A nanobody against a DUF4183 domain-containing protein

A protein surface built from loops and strands mixes nonpolar side chains, which favor burial, with backbone groups that need hydrogen bonds once water is displaced. The site on this DUF4183 domain-containing protein from Bacillales posed both demands to a nanobody. All structures and binding effects described here were computed, not measured.

The target sequence was: MINTPKRLYVNLPGTTITTAYTVPALTTTIVKNIHIANNTSVVSTVTIHLVPFGQTAANSNKIIASYPVKPNDSISVDLSSVLHSGDTIQVSQGTASAISVYISGVECV

The starting nanobody, numbered sequentially rather than by an antibody scheme, was: QLQLVESGGGLVQAGGSMRLSCAASRNIGNFRTGWHRQAPGKQRELVAKIRDGETTYADSVKGRFTISRDNTKNTVYLQMNSLKVEDTAVYYCAAANRYSYYGYWGQGTQVTVSS

A model of the two together, with the target as the first chain:
């Protein structure tokens, strides 16, 4: 068994929900931290889902629900969320090009 | 560029045995290989995986299932003993290496365990 720390996602999410990360075949991923920064002078929101394989993004798998991030500020969320092969992390933000998201975890192969 | 074809599934009574095979279209020596399964209405789960002789099993199948691999035949096997109704699922073969990060998947084979 090999446990590899990984950057799972680093980007500016779109304004529609999109896939940030898909757990690879034969892999279990533990999501450890989500760091979120607002790069603008206006409030913007962030939404994050942990979506089991075969499902779509919905309220039942939403873990951050349109959370307002203050201008020029950041938040950090520590987790130990388990994802299995085919599960996804899906993300969106309320304002185009405002929020950057950095997701860290461990891939156990 | 790697094709995986499962075979060996079907109907079996509880307590019975079955062997699944996964034929790969080319050499799999540098691949992690294994089996996932998905029961109706359930999430897909890892069943077993093998790389360089090292094996890992889901807790629900330990002691009952055995994964093996024959690199000369490019084939991965899943021997399933003491089958339970709960083992009913579509079983998928999967393979991955550093060049195929998200992996290759077979089309699946149905295993149905009747009481």
């Amino acid at each position: 068994m090999i446990n590899t720390p990984k950057r799972l996602y680093v980007n500016l999410p779109g304004t529609t929900i999109t896939t940030a990360y898909t757990v690879p075949a034969l892999t279990t991923t533990i999501v450890k931290n989500i760091h979120i920064a607002n790069n603008t002078s206006v409030v913007s929101t962030v939404t994050i889902h942990l979506v089991p394989f075969g499902q779509t993004a919905a309220n039942s798998n939403k873990i951050i629900a349109s959370y307002p991030v203050k201008p020029n500020d950041s938040i950090s969320v520590d987790l130990s969320s388990v994802l299995h092969s085919g599960d996804t992390i899906q993300v969106s933000q309320g304002t185009a090009s405002a929020i950057s998201v950095y997701i860290s975890g461990v891939e156990c192969v | 560029q790697l094709q995986l074809v499962e075979s060996g599934g079907g109907l079996v009574q509880a307590g019975g045995s079955m062997r699944l095979s996964c034929a790969a279209s080319r050499n799999i020596g540098n691949f992690r290989t294994g089996w996932h399964r998905q029961a109706p209405g359930k999430q897909r789960e890892l069943v077993a995986k093998i790389r360089d002789g090292e094996t890992t099993y889901a807790d629900s199948v330990k002691g009952r299932f055995t994964i093996s691999r024959d690199n000369t035949k490019n084939t991965v096997y899943l021997q399933m003993n003491s089958l339970k109704v709960e083992d009913t699922a579509v079983y998928y073969c999967a393979a991955a290496n550093r060049y195929s990060y998200y992996g290759y998947w077979g089309q699946g084979t149905q295993v149905t365990v009747s009481s």

At the outset, binder residues H36, L46, K49 and A94 surrounded target L26, whose backbone formed hydrogen bonds with binder R32, H36 and K49. Each step was compared with the reference, the best design up to that point.

The first swap, K49→L in CDR2, was expected to reduce affinity greatly. Lysine had both rested against target L26 and bonded to its backbone. Leucine cannot supply that bond, which may explain why no reliable binding pose emerged.

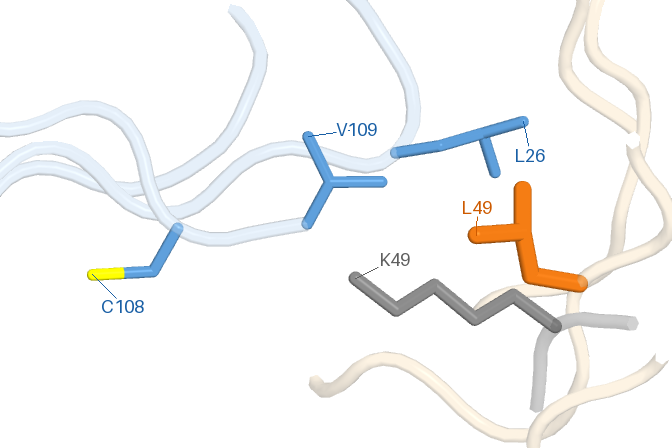
K49→L is shown near target L26, C108 and V109, with the old side chain gray, the new one orange and target residues blue. The close-ups each come from a single predicted structure, whose polar contacts are dashed; the text follows the consensus of the predictions, so the two can differ.

Y101→M + Y102→L in CDR3 was computed to be favorable and became the reference. Methionine gave up the tyrosine's hydrogen bond to target E107 but kept target P24 and reached V109. Leucine lost the contacts with target T22, P24 and A25, while binder R32 gained packing against target L26 and a bond to T27. Both tyrosines were thus replaceable, though neither swap could be credited alone.

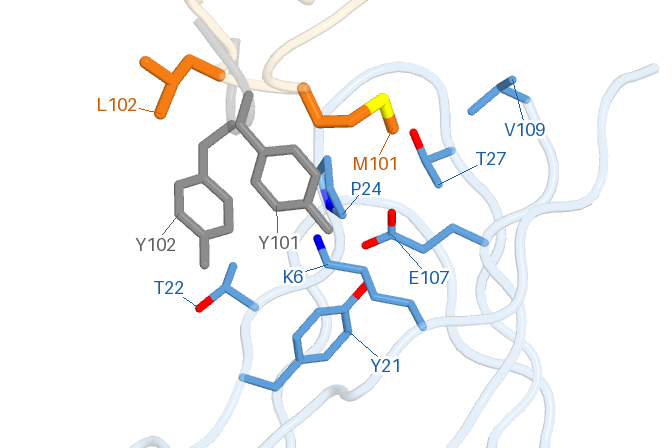
Y101→M + Y102→L is shown with target residues including T22, P24, E107 and V109.

With R32→K + R51→Q, predicted affinity was far lower. Binder R32, in CDR1, had bonded to target T27 and the L26 backbone and lain against L26 and V109, whereas R51, in CDR2, only grazed target I2 and V109. The variant could not be placed with confidence, and either swap might have been responsible.

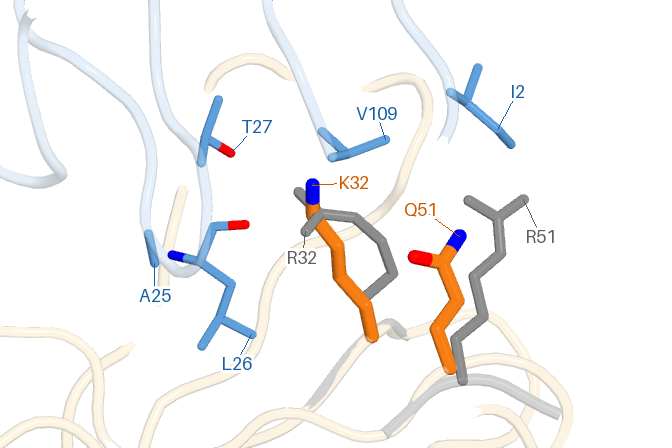
R32→K + R51→Q is laid onto the earlier pose near target I2, L26, T27 and V109.

R32→V alone was computed to be strongly unfavorable. No convincing complex formed, plausibly because valine removed the arginine's hydrogen bonds and much of its reach, with nothing in this design to compensate.

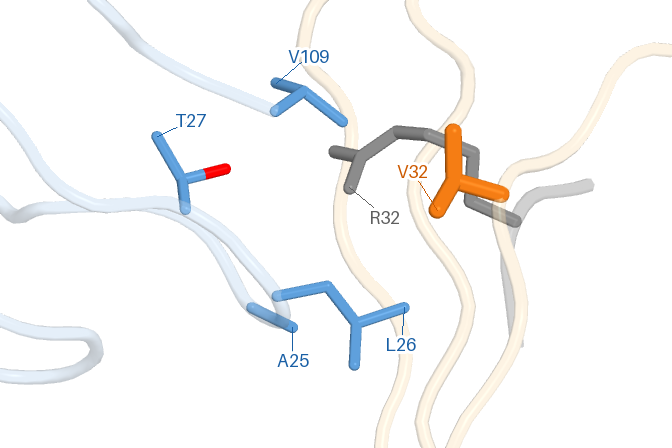
R32→V is shown near target L26, T27 and V109.

R32→Y was expected to reduce affinity. Tyrosine still covered target V109, now joined by binder R51, but the bonds to target L26 and T27 were gone. Its bulk apparently replaced only part of what arginine had provided.

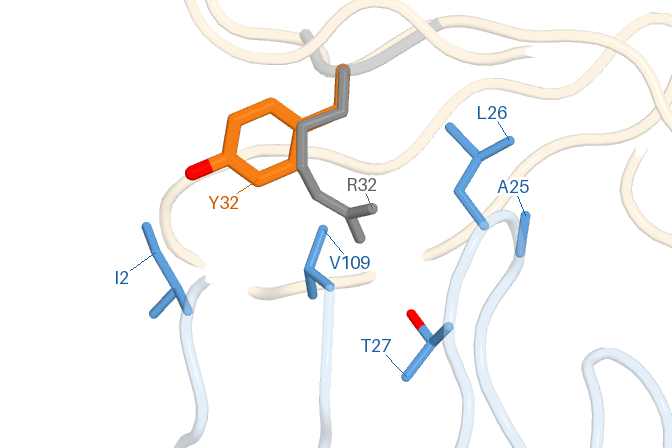
R32→Y is shown near target I2, L26, T27 and V109.

Predicted affinity fell sharply with K49→R + A94→V. Both original side chains had lain against target L26, and enlarging them may have crowded that leucine, although there was no dependable pose to confirm this.

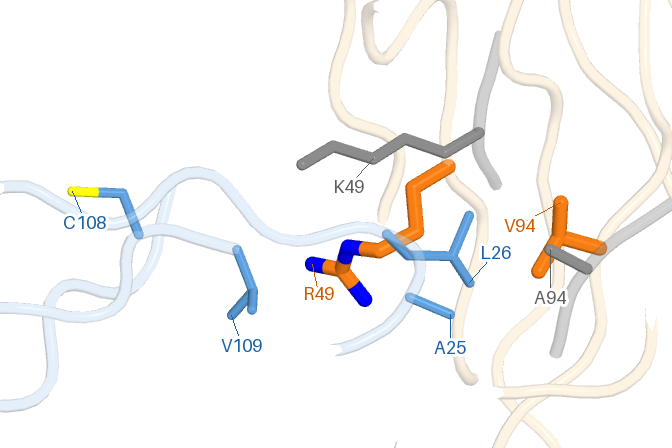
K49→R + A94→V is shown near target A25, L26, C108 and V109.

The next step, T33→R + R51→H, was computed to be highly unfavorable. Binder T33 had only brushed target L26, and R51 was similarly peripheral to I2 and V109. Such faint contacts did not explain why the model no longer settled on a pose.

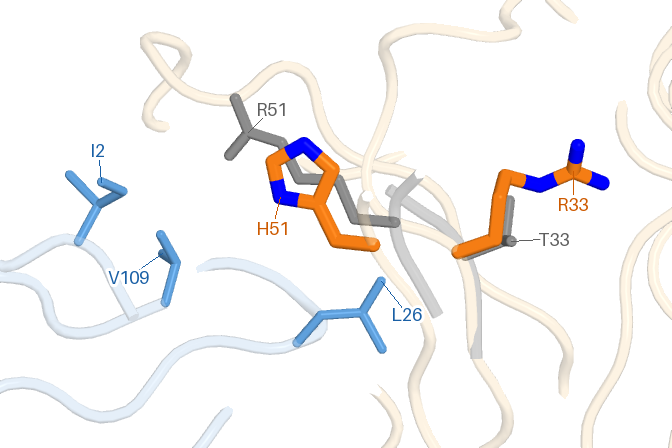
T33→R + R51→H is shown near target I2, L26 and V109.

R51→G by itself gave a far lower predicted affinity. The binding mode became uncertain, so the arginine mattered more than its light touch on target I2 and V109 suggested. Its charge or its support of CDR2 may have contributed.

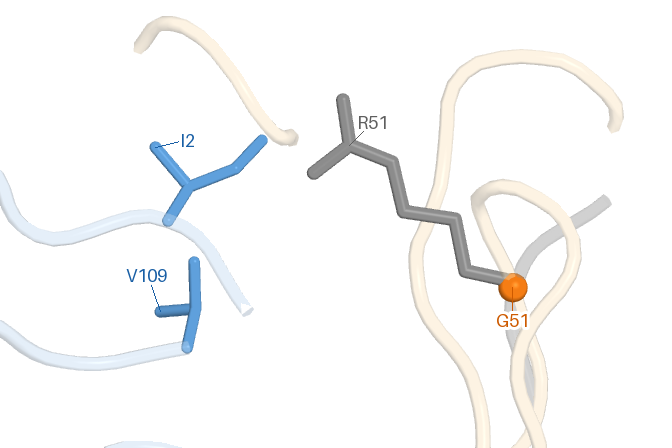
R51→G is shown near target I2 and V109.

G103→S in CDR3 was expected to enhance affinity and was carried forward. Where glycine had made no lasting contact, serine nestled against target P24 and A25 and bonded to the A25 backbone. This small polar addition seemed to outweigh the loss of packing between binder R32 and target L26.

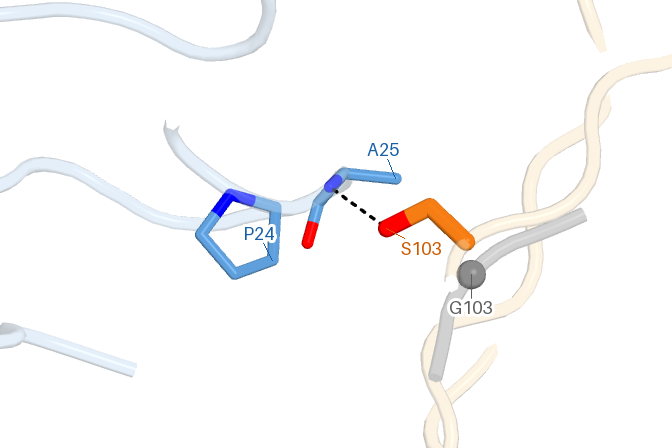
G103→S is shown near target P24 and A25.

Against this new reference, R51→H + E54→G was computed to be unfavorable. Histidine skimmed target M1 instead of I2 and V109, and glycine lost the glutamate's marginal contact with M1. Binder R32 also lost its bonds to target L26 and T27, suggesting that the disturbance spread beyond CDR2.

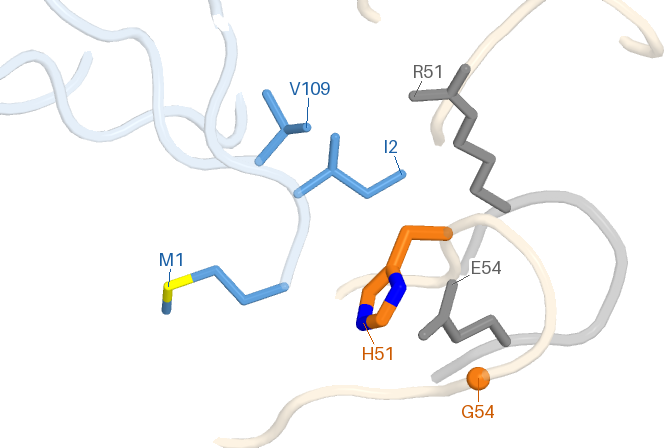
R51→H + E54→G is shown near target M1, I2 and V109.

Predicted affinity was higher with R32→V + A96→L, and both swaps entered the reference. Valine surrendered the arginine's hydrogen bonds but packed against target L26 and V109. In CDR3, leucine reached V109, where alanine had scarcely met target A25 and L26; binder M101 meanwhile lost a contact with target Y21. Valine had fared badly alone, so the pair probably worked as a joint nonpolar patch. Binder S103 had also arrived in the interval, however, and may have helped.

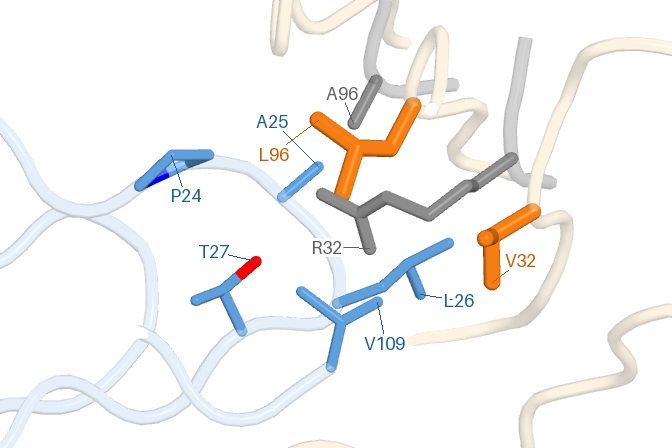
R32→V + A96→L is shown near target A25, L26, T27 and V109.

R51→N + L96→D was expected to reduce affinity severely. Asparagine loosened the packing that R51 now made with target I2. Aspartate left target V109 and bonded to T27 and the backbone of A25 and L26, while binder H36 and L46 lost their hold on L26. The new bonds probably could not repay the burial of a charge and the lost packing, though the two swaps were not separated.

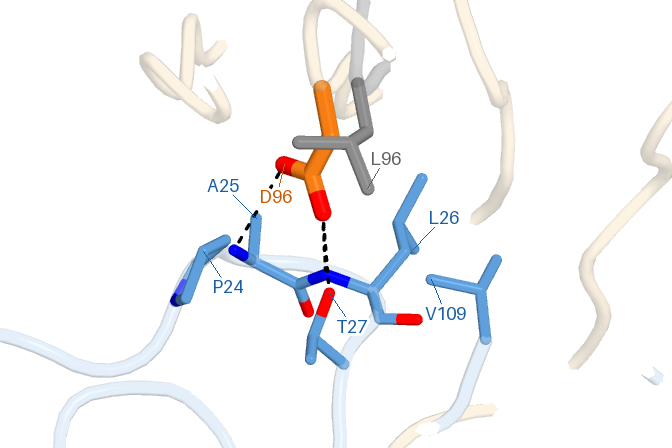
L96→D is shown near target A25, L26, T27 and V109.

The charge reversal R51→E lowered predicted affinity. Glutamate made no persistent contact where arginine had leaned on target I2. Binder R98 moved against target I2 and V109, evidently without making up the difference.

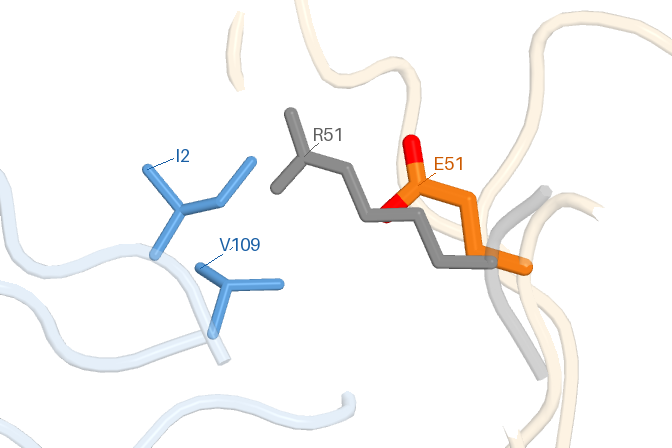
R51→E is shown near target I2 and V109.

K49→W + S103→Y was computed to be very unfavorable. Lysine and serine had bonded to the backbone of target L26 and A25, respectively. Large aromatic rings were probably hard to fit at such close quarters, and no trustworthy pose remained.

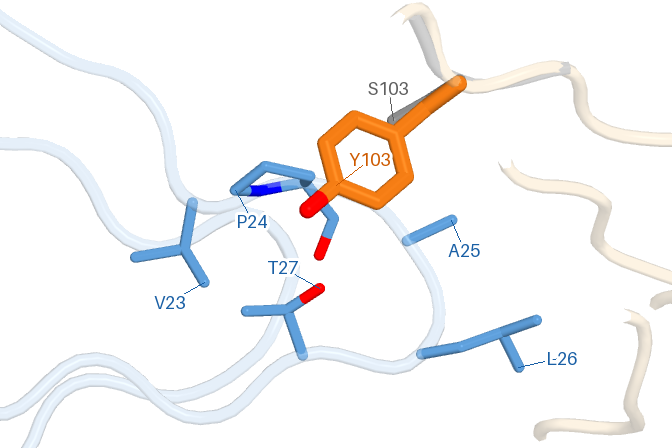
S103→Y is laid onto the earlier pose near target P24, A25 and L26.

After E54→M + L96→Q, predicted affinity was much lower. Methionine lost the glutamate's bond to the backbone of target M1, and glutamine abandoned target V109 for packing with P24 and a bond to T27. As with aspartate, a polar residue at binder position 96 no longer covered V109, a likely but unisolated cause.

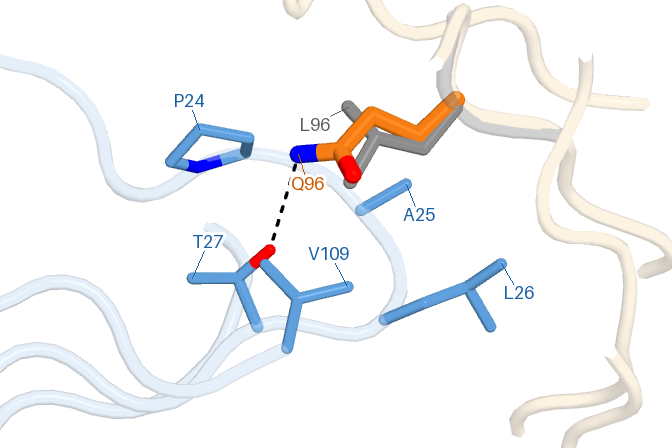
L96→Q is shown near target P24, T27 and V109.

V32→T + E54→S left predicted affinity about the same, and the reference stood. Threonine, shaped much like valine, preserved the packing with target L26 and V109. Serine dropped the bond to target M1 at no evident net cost.

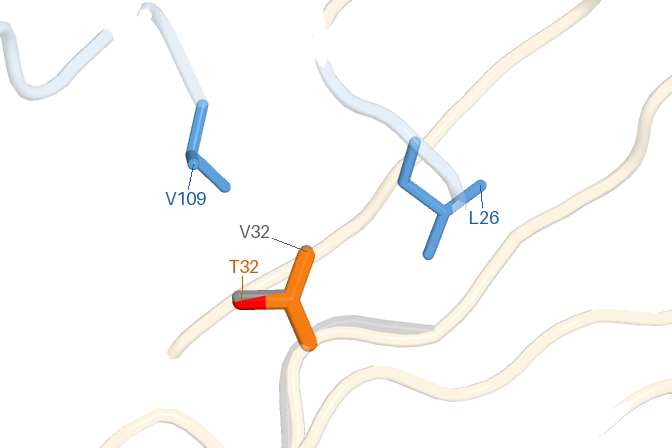
V32→T is shown near target L26 and V109.

E54→D was computed to be roughly neutral and was not kept. The shorter acid no longer bonded to the backbone of target M1, implying that this bond contributed little.

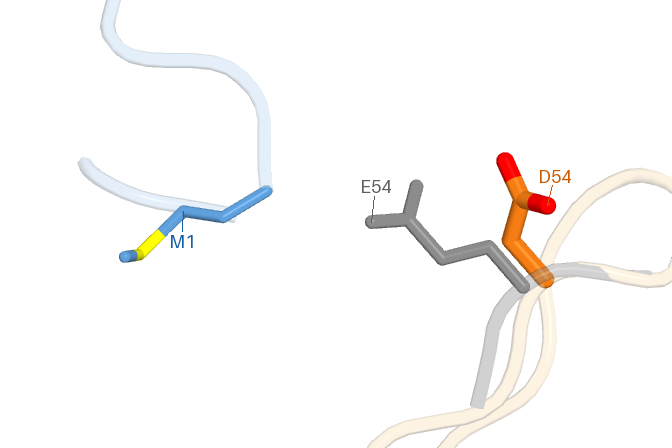
E54→D is shown near target M1.

G34→L in CDR1 was expected to reduce affinity greatly. Glycine had sat just within reach of target L26, and the variant had no well-defined pose. A leucine side chain may have filled space that the target needed, or strained the nanobody's fold.

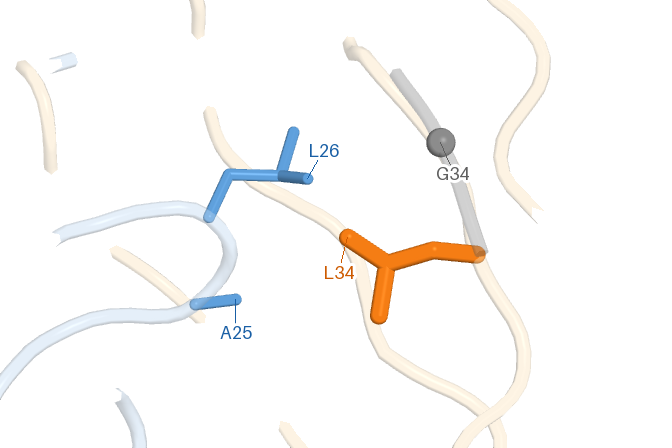
G34→L is shown near target A25 and L26.

The best design overall carried R32→V + A96→L + Y101→M + Y102→L + G103→S. Its interface was modelled with confidence, and its predicted affinity was far higher than that of the starting nanobody.

Its sequence was: QLQLVESGGGLVQAGGSMRLSCAASRNIGNFVTGWHRQAPGKQRELVAKIRDGETTYADSVKGRFTISRDNTKNTVYLQMNSLKVEDTAVYYCAALNRYSMLSYWGQGTQVTVSS

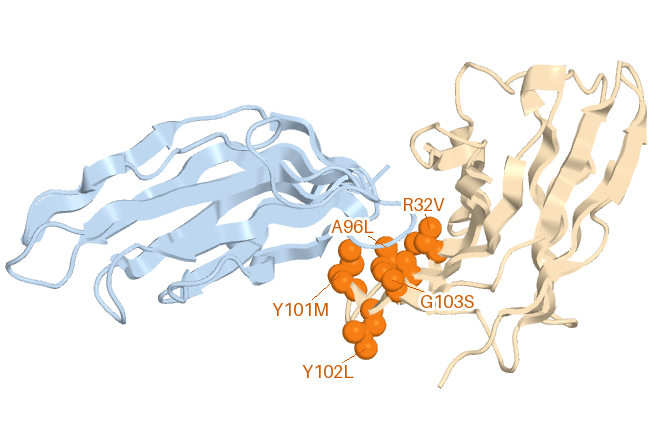
The final complex is shown with the target pale blue, the binder pale orange and the side chains that differ from the start as orange spheres.

The predictions favored a binder that enclosed target L26 while satisfying the backbone of its loop. Binder V32, H36, L46, K49 and A94 formed the enclosure, with H36 and K49 bonding to the L26 backbone and a small serine at 103 bonding to that of target A25. Target V109 was best covered by leucine at binder position 96 together with valine, or the similarly shaped threonine, at 32; in an earlier design with alanine at 96, arginine was preferred at 32. At the rim, binder R44 met target F53, W105 met target A25, and R51 met target I2. Every variant that replaced R51 fared worse, whereas position 54 tolerated serine or aspartate.

The predictions argued against replacing binder K49, adding bulk around the enclosure at positions 34, 49 and 94, and trading the nonpolar cover of target V109 for extra hydrogen bonds, although several of these warnings rested on paired swaps.